# Side chains at the interface: a minibinder for an ABM domain protein

The target is an ABM domain-containing protein from Acidothermus, or possibly one domain of it.

Target sequence: MWEARIHRGQLDEFCVWVRDAAWPQYRAAPGFCGGELYRSDEQSRAVVVSRWTDADALADGNNWFDLGAERFCAGDAKAWEFTVVPVE

Starting design, a 90-residue minibinder: MPAVIYVNPDGSVEVYIKEDNPEEKKYIREVLREALKKMSGDIRRSLEYMETISGTLRVGDFLLEYRIVPMADGTAWIYIRIRRLSSSSQ

Structure prediction before any mutation:
Amino acid sequence: MWEARIHRGQLDEFCVWVRDAAWPQYRAAPGFCGGELYRSDEQSRAVVVSRWTDADALADGNNWFDLGAERFCAGDAKAWEFTVVPVE
Amino acid sequence: MPAVIYVNPDGSVEVYIKEDNPEEKKYIREVLREALKKMSGDIRRSLEYMETISGTLRVGDFLLEYRIVPMADGTAWIYIRIRRLSSSSQ
């Protein structure tokens, strides 16, 4: 999971970059299992969730996202890795 | 090592790399500047046809695998994997 505050007025551009540049890169990456982009206009924030088959796939397939997102971020981005816990 | 480059419509270039050592960062930025010269035809073609173009090129001791993605506003977003070739026999 990746989260950042986006420069005021750039939230739309960030979302376009995710859709048109970042997502094709994810779809081409071995082990990518889907994900979502979330936005908050009130907070000028975005969240990107990406799912991967394993930690190595994540490390190899997602090592560029912070770099690509950097131009849009108004502060430090934050990222966390989580493991799915079944709830059934 | 990943690198991301934006070639903006006004001709300005933004380069992002994950390297903390200032001298190595400066060296890699020079490598990427030379690589951009070699990619200029692919960048122009990618933007003209709105087509993702991939390739490989060598700058000095580095092998660069690149992907050029045209954005609707005329920006080229470029993803590069940089690998230093082992040239020394120990």
């Amino acid at each position: 999971m990746w989260e950042a505050r986006i420069h005021r007025g750039q939230l739309d551009e960030f979302c376009v970059w995710v859709r048109d540049a970042a997502w094709p890169q994810y779809r081409a990456a071995p082990g990518f299992c889907g994900g979502e982009l979330y936005r908050s206009d009130e907070q000028s924030r975005a969240v990107v969730v990406s799912r991967w088959t394993d930690a190595d796939a994540l490390a190899d397939g997602n090592n560029w996202f912070d770099l690509g997102a950097e131009r849009f971020c108004a502060g430090d981005a934050k990222a966390w890795e989580f493991t799915v816990v079944p709830v059934e | 090592m990943p690198a991301v480059i934006y070639v903006n419509p006004d001709g300005s270039v933004e380069v992002y790399i994950k390297e903390d050592n200032p001298e190595e960062k400066k060296y890699i930025r020079e490598v990427l500047r030379e690589a951009l010269k070699k990619m200029s035809g692919d960048i122009r073609r990618s933007l003209e046809y709105m087509e993702t173009i991939s390739g490989t090129l060598r700058v000095g001791d580095f092998l660069l695998e690149y992907r050029i993605v045209p954005m609707a506003d005329g920006t080229a977003w470029i993803y590069i994997r940089i690998r230093r070739l082992s040239s020394s026999s120990q």

The binder lays its β-strands against a largely helical face of the target. Its first strand places P2, V4, Y6 and N8 along the target's N63, W64, L67, G68 and R71, with Y6 also reaching the target's W17. From the second strand, E14 forms a salt bridge with the target's R71 and Y16 rests alongside, while the binder's loop residue K18 pairs with the target's D66. Binder residues R67, V69, M71, W77 and Y79, on the fourth and fifth strands, cover the target's W17, A21, Q25 and W64.

All structures and binding outcomes here come from computation, with nothing measured. Each variant is built on the best design so far and compared with it, and every swap is in the binder.

## 1. Y6A+M71A+Y79T

With Y6A+M71A+Y79T, computed binding goes down. In the starting design, Y6 hydrogen-bonds to the target's W17 and G68 backbone, M71 leans on that same tryptophan, and Y79 touches the target's Q25 and W64 while hydrogen-bonding to N63. The variant cannot be placed reliably. Shrinking these side chains probably removes too much buried surface, though their separate effects are unknown. The starting design stays.

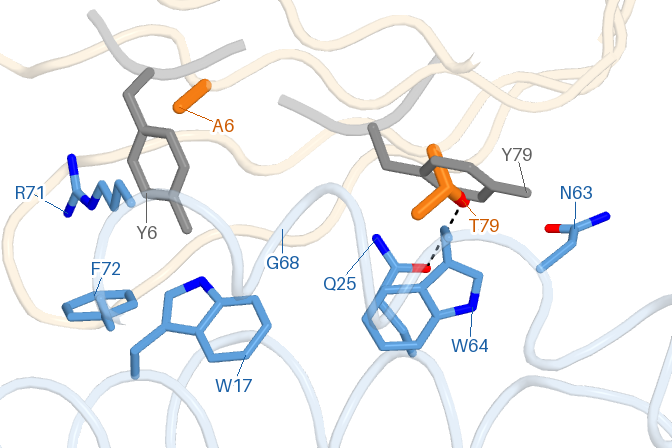
Y79T and Y6A near the target's W17, Q25, N63, W64, G68 and R71, with old side chains gray, new ones orange and target residues blue. Throughout, dashed lines are the polar contacts of just the one model drawn; some don't hold up in repeat predictions, and the text doesn't count them.

## 2. P2V+I17T+W77Y

The P2V+I17T+W77Y variant scores above the starting design. V2 keeps proline's contact with the target's N63 and W64 but lets go of L67. Loop position 17 only grazes the target's L67 with either side chain. Y77 still lies against the target's W17 and A21, gives up W64, and hydrogen-bonds to Q25, which loses its bond to the binder's R67. A ring with a polar tip plausibly suits this spot, but no swap can be credited alone. All three are carried forward.

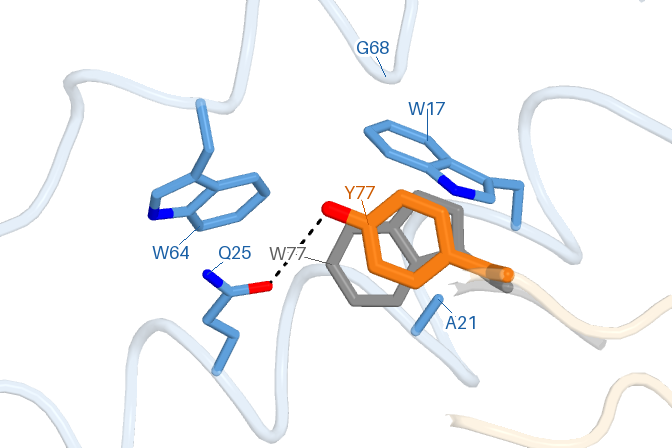
W77Y with the target's W17, A21, Q25 and W64.

## 3. V4W

V4W is expected to reduce affinity sharply. Valine sits against the target's L67 and G68, and with tryptophan no dependable complex emerges. Glycine lets a partner come very close to a helix, so there may be no room here for a large ring. V4 remains.

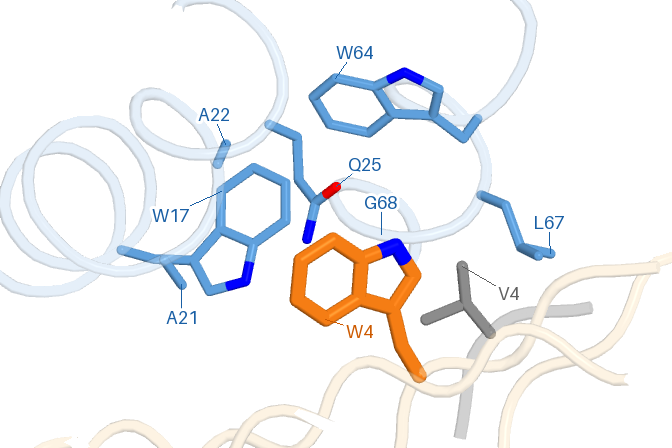
V4W amid the target's W17, W64, L67 and G68.

## 4. E14W

E14W is predicted to be very harmful. The glutamate forms a salt bridge with the target's R71, whereas the variant's placement is uncertain. Tryptophan removes the complementary charge and adds bulk, and both may matter. E14 is retained.

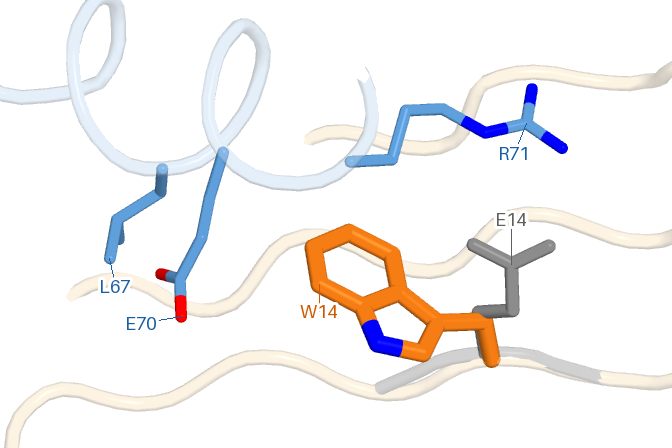
E14W by the target's L67, E70 and R71, with the variant laid onto the earlier design's pose.

## 5. R67E

Computed binding is essentially unchanged by R67E. The binder's arginine now only brushes the target's P24, Q25 and A28, and glutamate makes no lasting contact. Tolerance of a charge reversal suggests that this edge of the interface depends little on charge. The swap is not adopted.

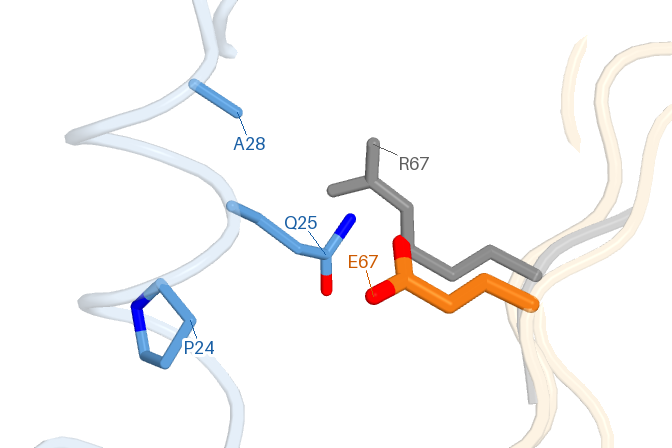
R67E opposite the target's P24, Q25 and A28.

## 6. V2Y

The V2Y variant is expected to be a weaker binder. Valine touches the target's N63 and W64, but tyrosine engages only N63, adding a hydrogen bond. Elsewhere, the binder's Y79 also bonds to N63, and its Y16 loses contact with the target's L67. The new polar contacts apparently fail to repay the lost hydrophobic ones, and V2 stays.

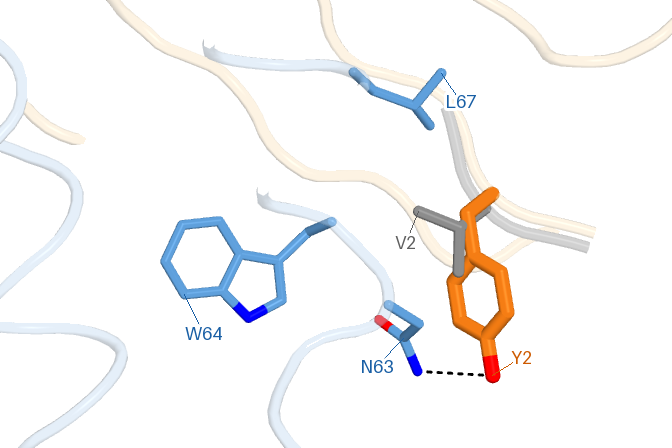
V2Y beside the target's N63, W64 and L67.

## 7. R81K

R81K is predicted to be harmless, with no clear gain. On the fifth strand, arginine just reaches the target's D60 and N63, while lysine holds no consistent contact. The swap preserves the charge and gives up very little, which fits the outcome. The design keeps R81.

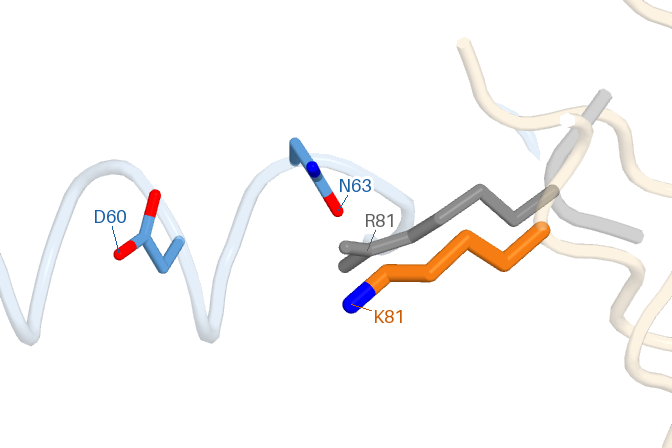
R81K near the target's D60 and N63.

## 8. E14G

E14G scores below the best design so far. The salt bridge to the target's R71 disappears and glycine supplies nothing in its place, although the binder's Y6 picks up contact with the target's G68. Since this swap adds no bulk, the acid itself seems valuable. Glycine may also loosen the strand. E14 stays.

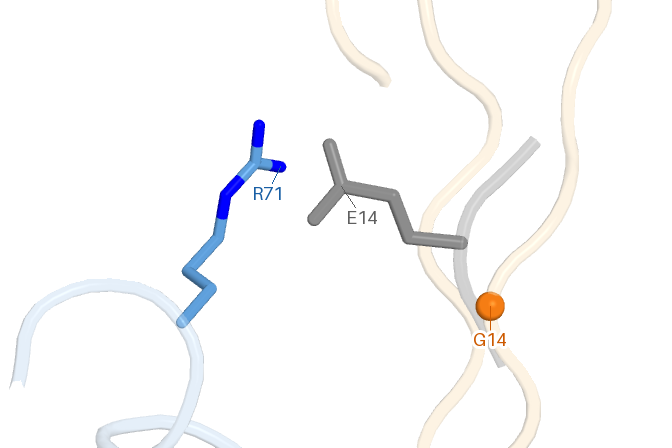
E14G facing the target's R71.

## 9. N8Y

With N8Y, computed binding falls steeply. Asparagine hydrogen-bonds to the target's R71, and the tyrosine variant finds no convincing position on the target. Tyrosine can hydrogen-bond too, but its hydroxyl lies much farther from the backbone, so a short polar side chain probably fits better. The swap is dropped.

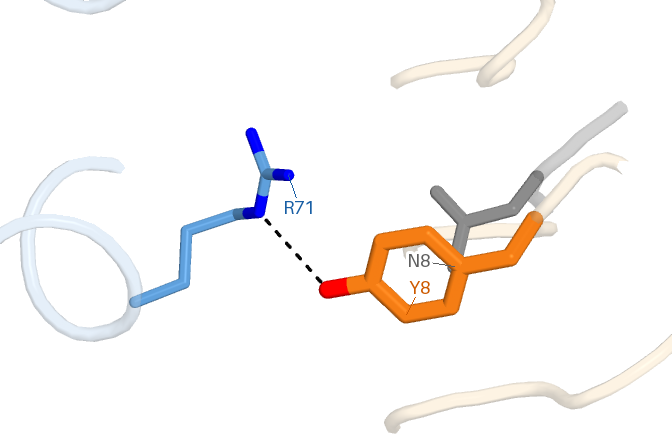
N8Y next to the target's R71.

## 10. K18H

K18H is expected to enhance affinity. In the best design so far, this loop lysine touches the target's L67 but no longer shows its original salt bridge. Histidine rests against both D66 and L67 of the target and hydrogen-bonds to D66, while the binder's Y6 gains contact with the target's G68. A compact polar ring seems well matched to an acid beside a leucine. H18 is carried forward.

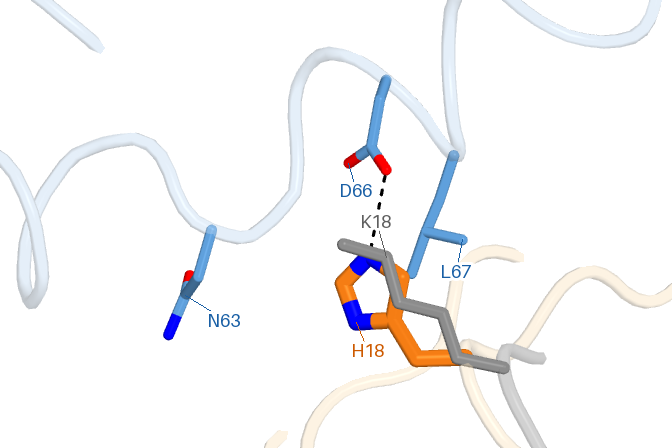
K18H with the target's N63, D66 and L67.

## 11. Y77Q

Y77Q is predicted to be harmful. Tyrosine spans the target's W17 and A21 and hydrogen-bonds to Q25, whereas glutamine engages only W17, through contact and a hydrogen bond. The binder's Y79 gains a bond to the target's A21 backbone, but its Y6 no longer nestles against the target's W17 and G68. The ring at 77 likely fills space and supports nearby packing in a way a flexible amide cannot. Y77 is kept.

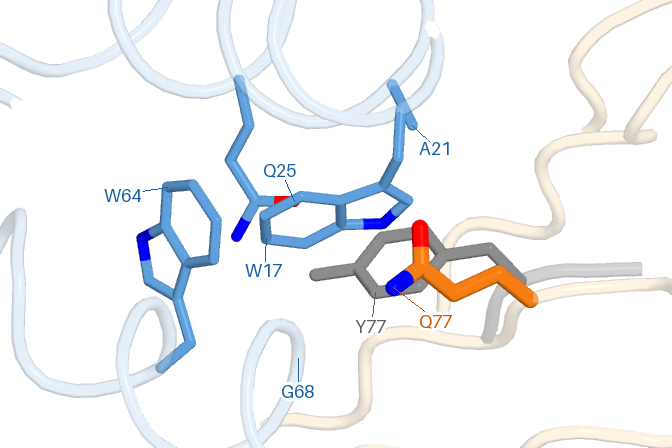
Y77Q among the target's W17, A21, Q25 and G68.

## 12. M71F

Computed binding goes up with M71F. The binder's methionine touches only the target's W17, while phenylalanine extends over V16, W17, D20 and A21. A broad, rigid ring probably covers this stretch of helix more fully than a slender chain. F71 joins the best design so far.

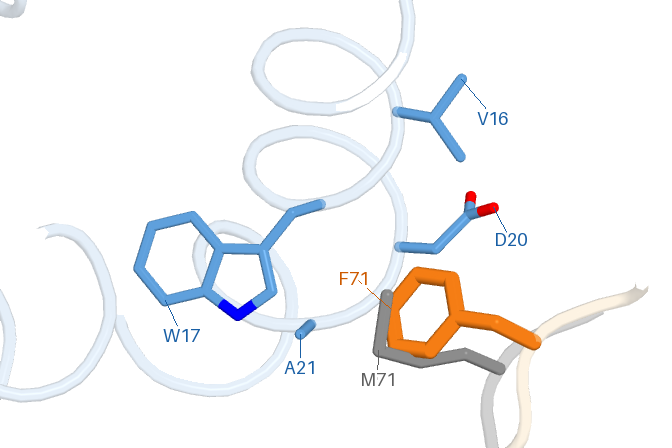
M71F against the target's V16, W17, D20 and A21.

## 13. V2R

V2R scores far below the best design so far. Like tyrosine before it, arginine touches and hydrogen-bonds to the target's N63 but abandons W64. This again suggests that a compact nonpolar side chain belongs here, though the contacts do not explain why arginine fares so much worse. Valine remains.

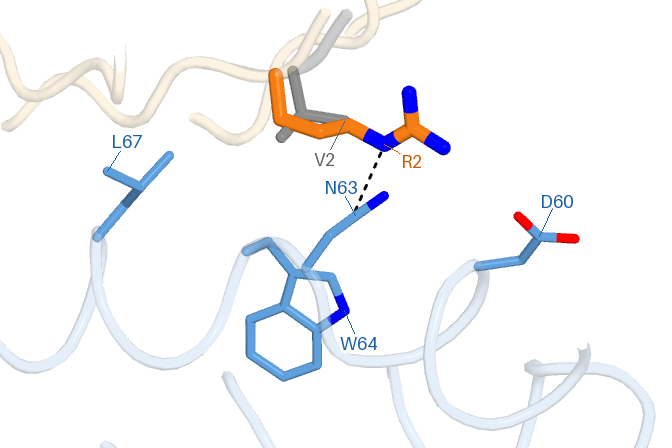
V2R near the target's D60, N63, W64 and L67.

## 14. E14Y

The E14Y variant is expected to be a much weaker binder. It removes the acid that pairs with the target's R71, and the modelled complex becomes unreliable. Both aromatic swaps here cost more than glycine, suggesting that bulk adds a penalty beyond the lost salt bridge. E14 is retained.

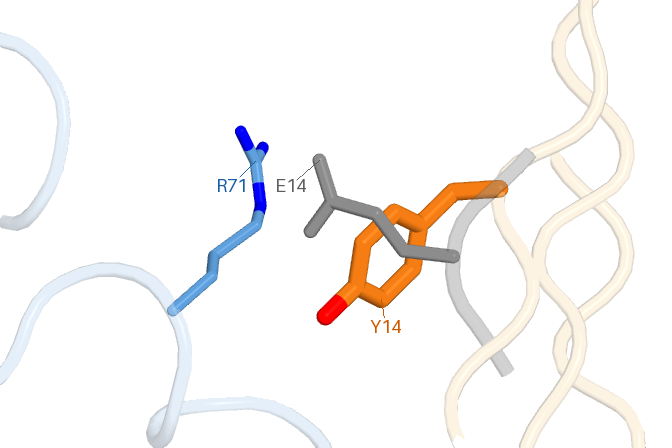
E14Y opposite the target's R71.

## 15. F71I

F71I is expected to reduce affinity. Phenylalanine covers the target's V16, W17, D20 and A21, but isoleucine only skims V16 and W17. Being hydrophobic is apparently not enough, as the shorter, branched side chain lacks the ring's reach. F71 stays.

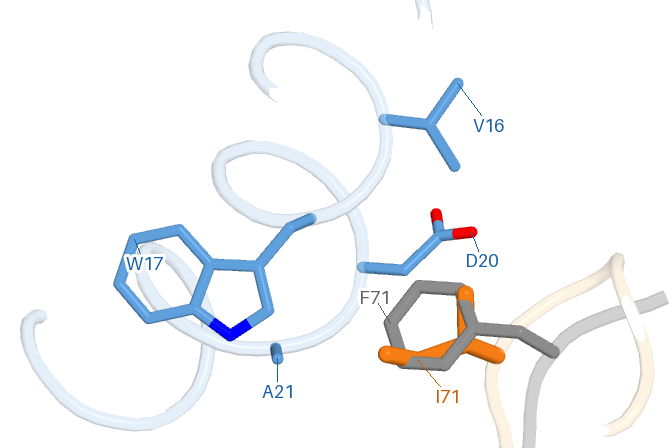
F71I over the target's V16, W17, D20 and A21.

## 16. R67I

R67I is predicted to be strongly harmful. The binder's arginine has only glancing contact with the target's A21, P24 and Q25, yet the isoleucine variant has no trustworthy placement. Those contacts do not explain the loss, especially as glutamate was tolerated. The position may prefer a polar side chain, and R67 is kept.

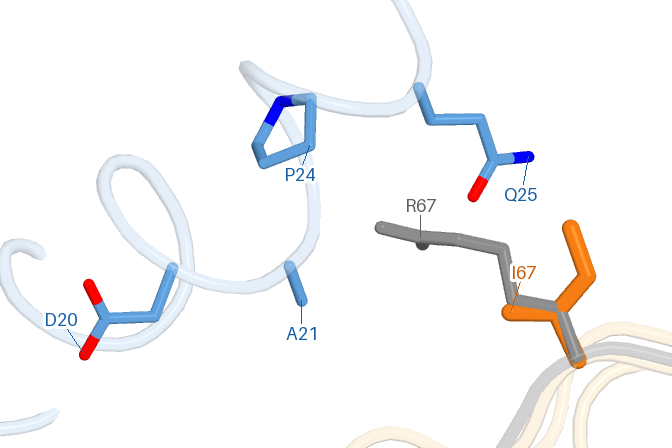
R67I by the target's D20, A21, P24 and Q25, with the variant laid onto the earlier design's pose.

## The resulting design

The best design overall is variant 12, carrying P2V+I17T+K18H+M71F+W77Y. It is predicted to bind far better than the starting design, and its interface is modelled with confidence.

Final sequence: MVAVIYVNPDGSVEVYTHEDNPEEKKYIREVLREALKKMSGDIRRSLEYMETISGTLRVGDFLLEYRIVPFADGTAYIYIRIRRLSSSSQ

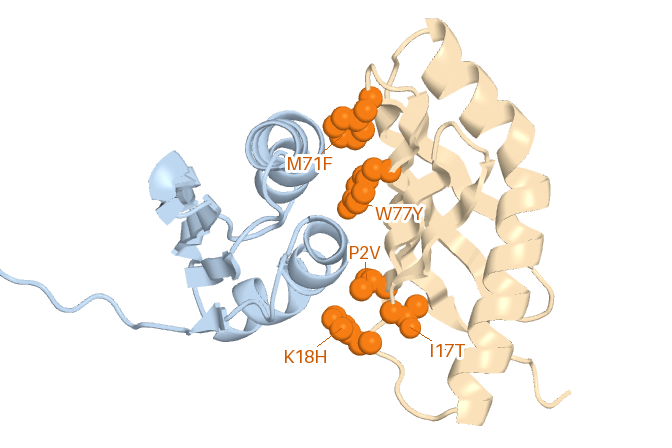
The whole final complex, with the target pale blue, the binder pale orange and the side chains that differ from the start as orange spheres.

## What this target wants from a binder

Around the target's W17 and A21, the predictions favor aromatic side chains. Phenylalanine at binder position 71 does better than methionine or isoleucine, and tyrosine at 77 does better than glutamine while also reaching the target's Q25. The binder's Y6 and Y79 hold central contacts, although they were changed only as part of a group.

Along the target's W64, L67 and G68, the predictions favor compact nonpolar residues, with valine at binder positions 2 and 4. The target's R71 appears to want an acid at binder position 14 and a short polar partner at 8. Histidine at binder position 18 suits the target's D66 and L67.

The swaps to avoid are large rings at binder positions 2, 4, 8 and 14, arginine at 2, glycine at 14 and isoleucine at 67. Glutamate at 67 and lysine at 81 make little computed difference. The binder's D73 lies near the target's like-charged E13, a possible repulsion that remains untested. Across these variants, an extra hydrogen bond is not predicted to help when it comes at the cost of close hydrophobic packing.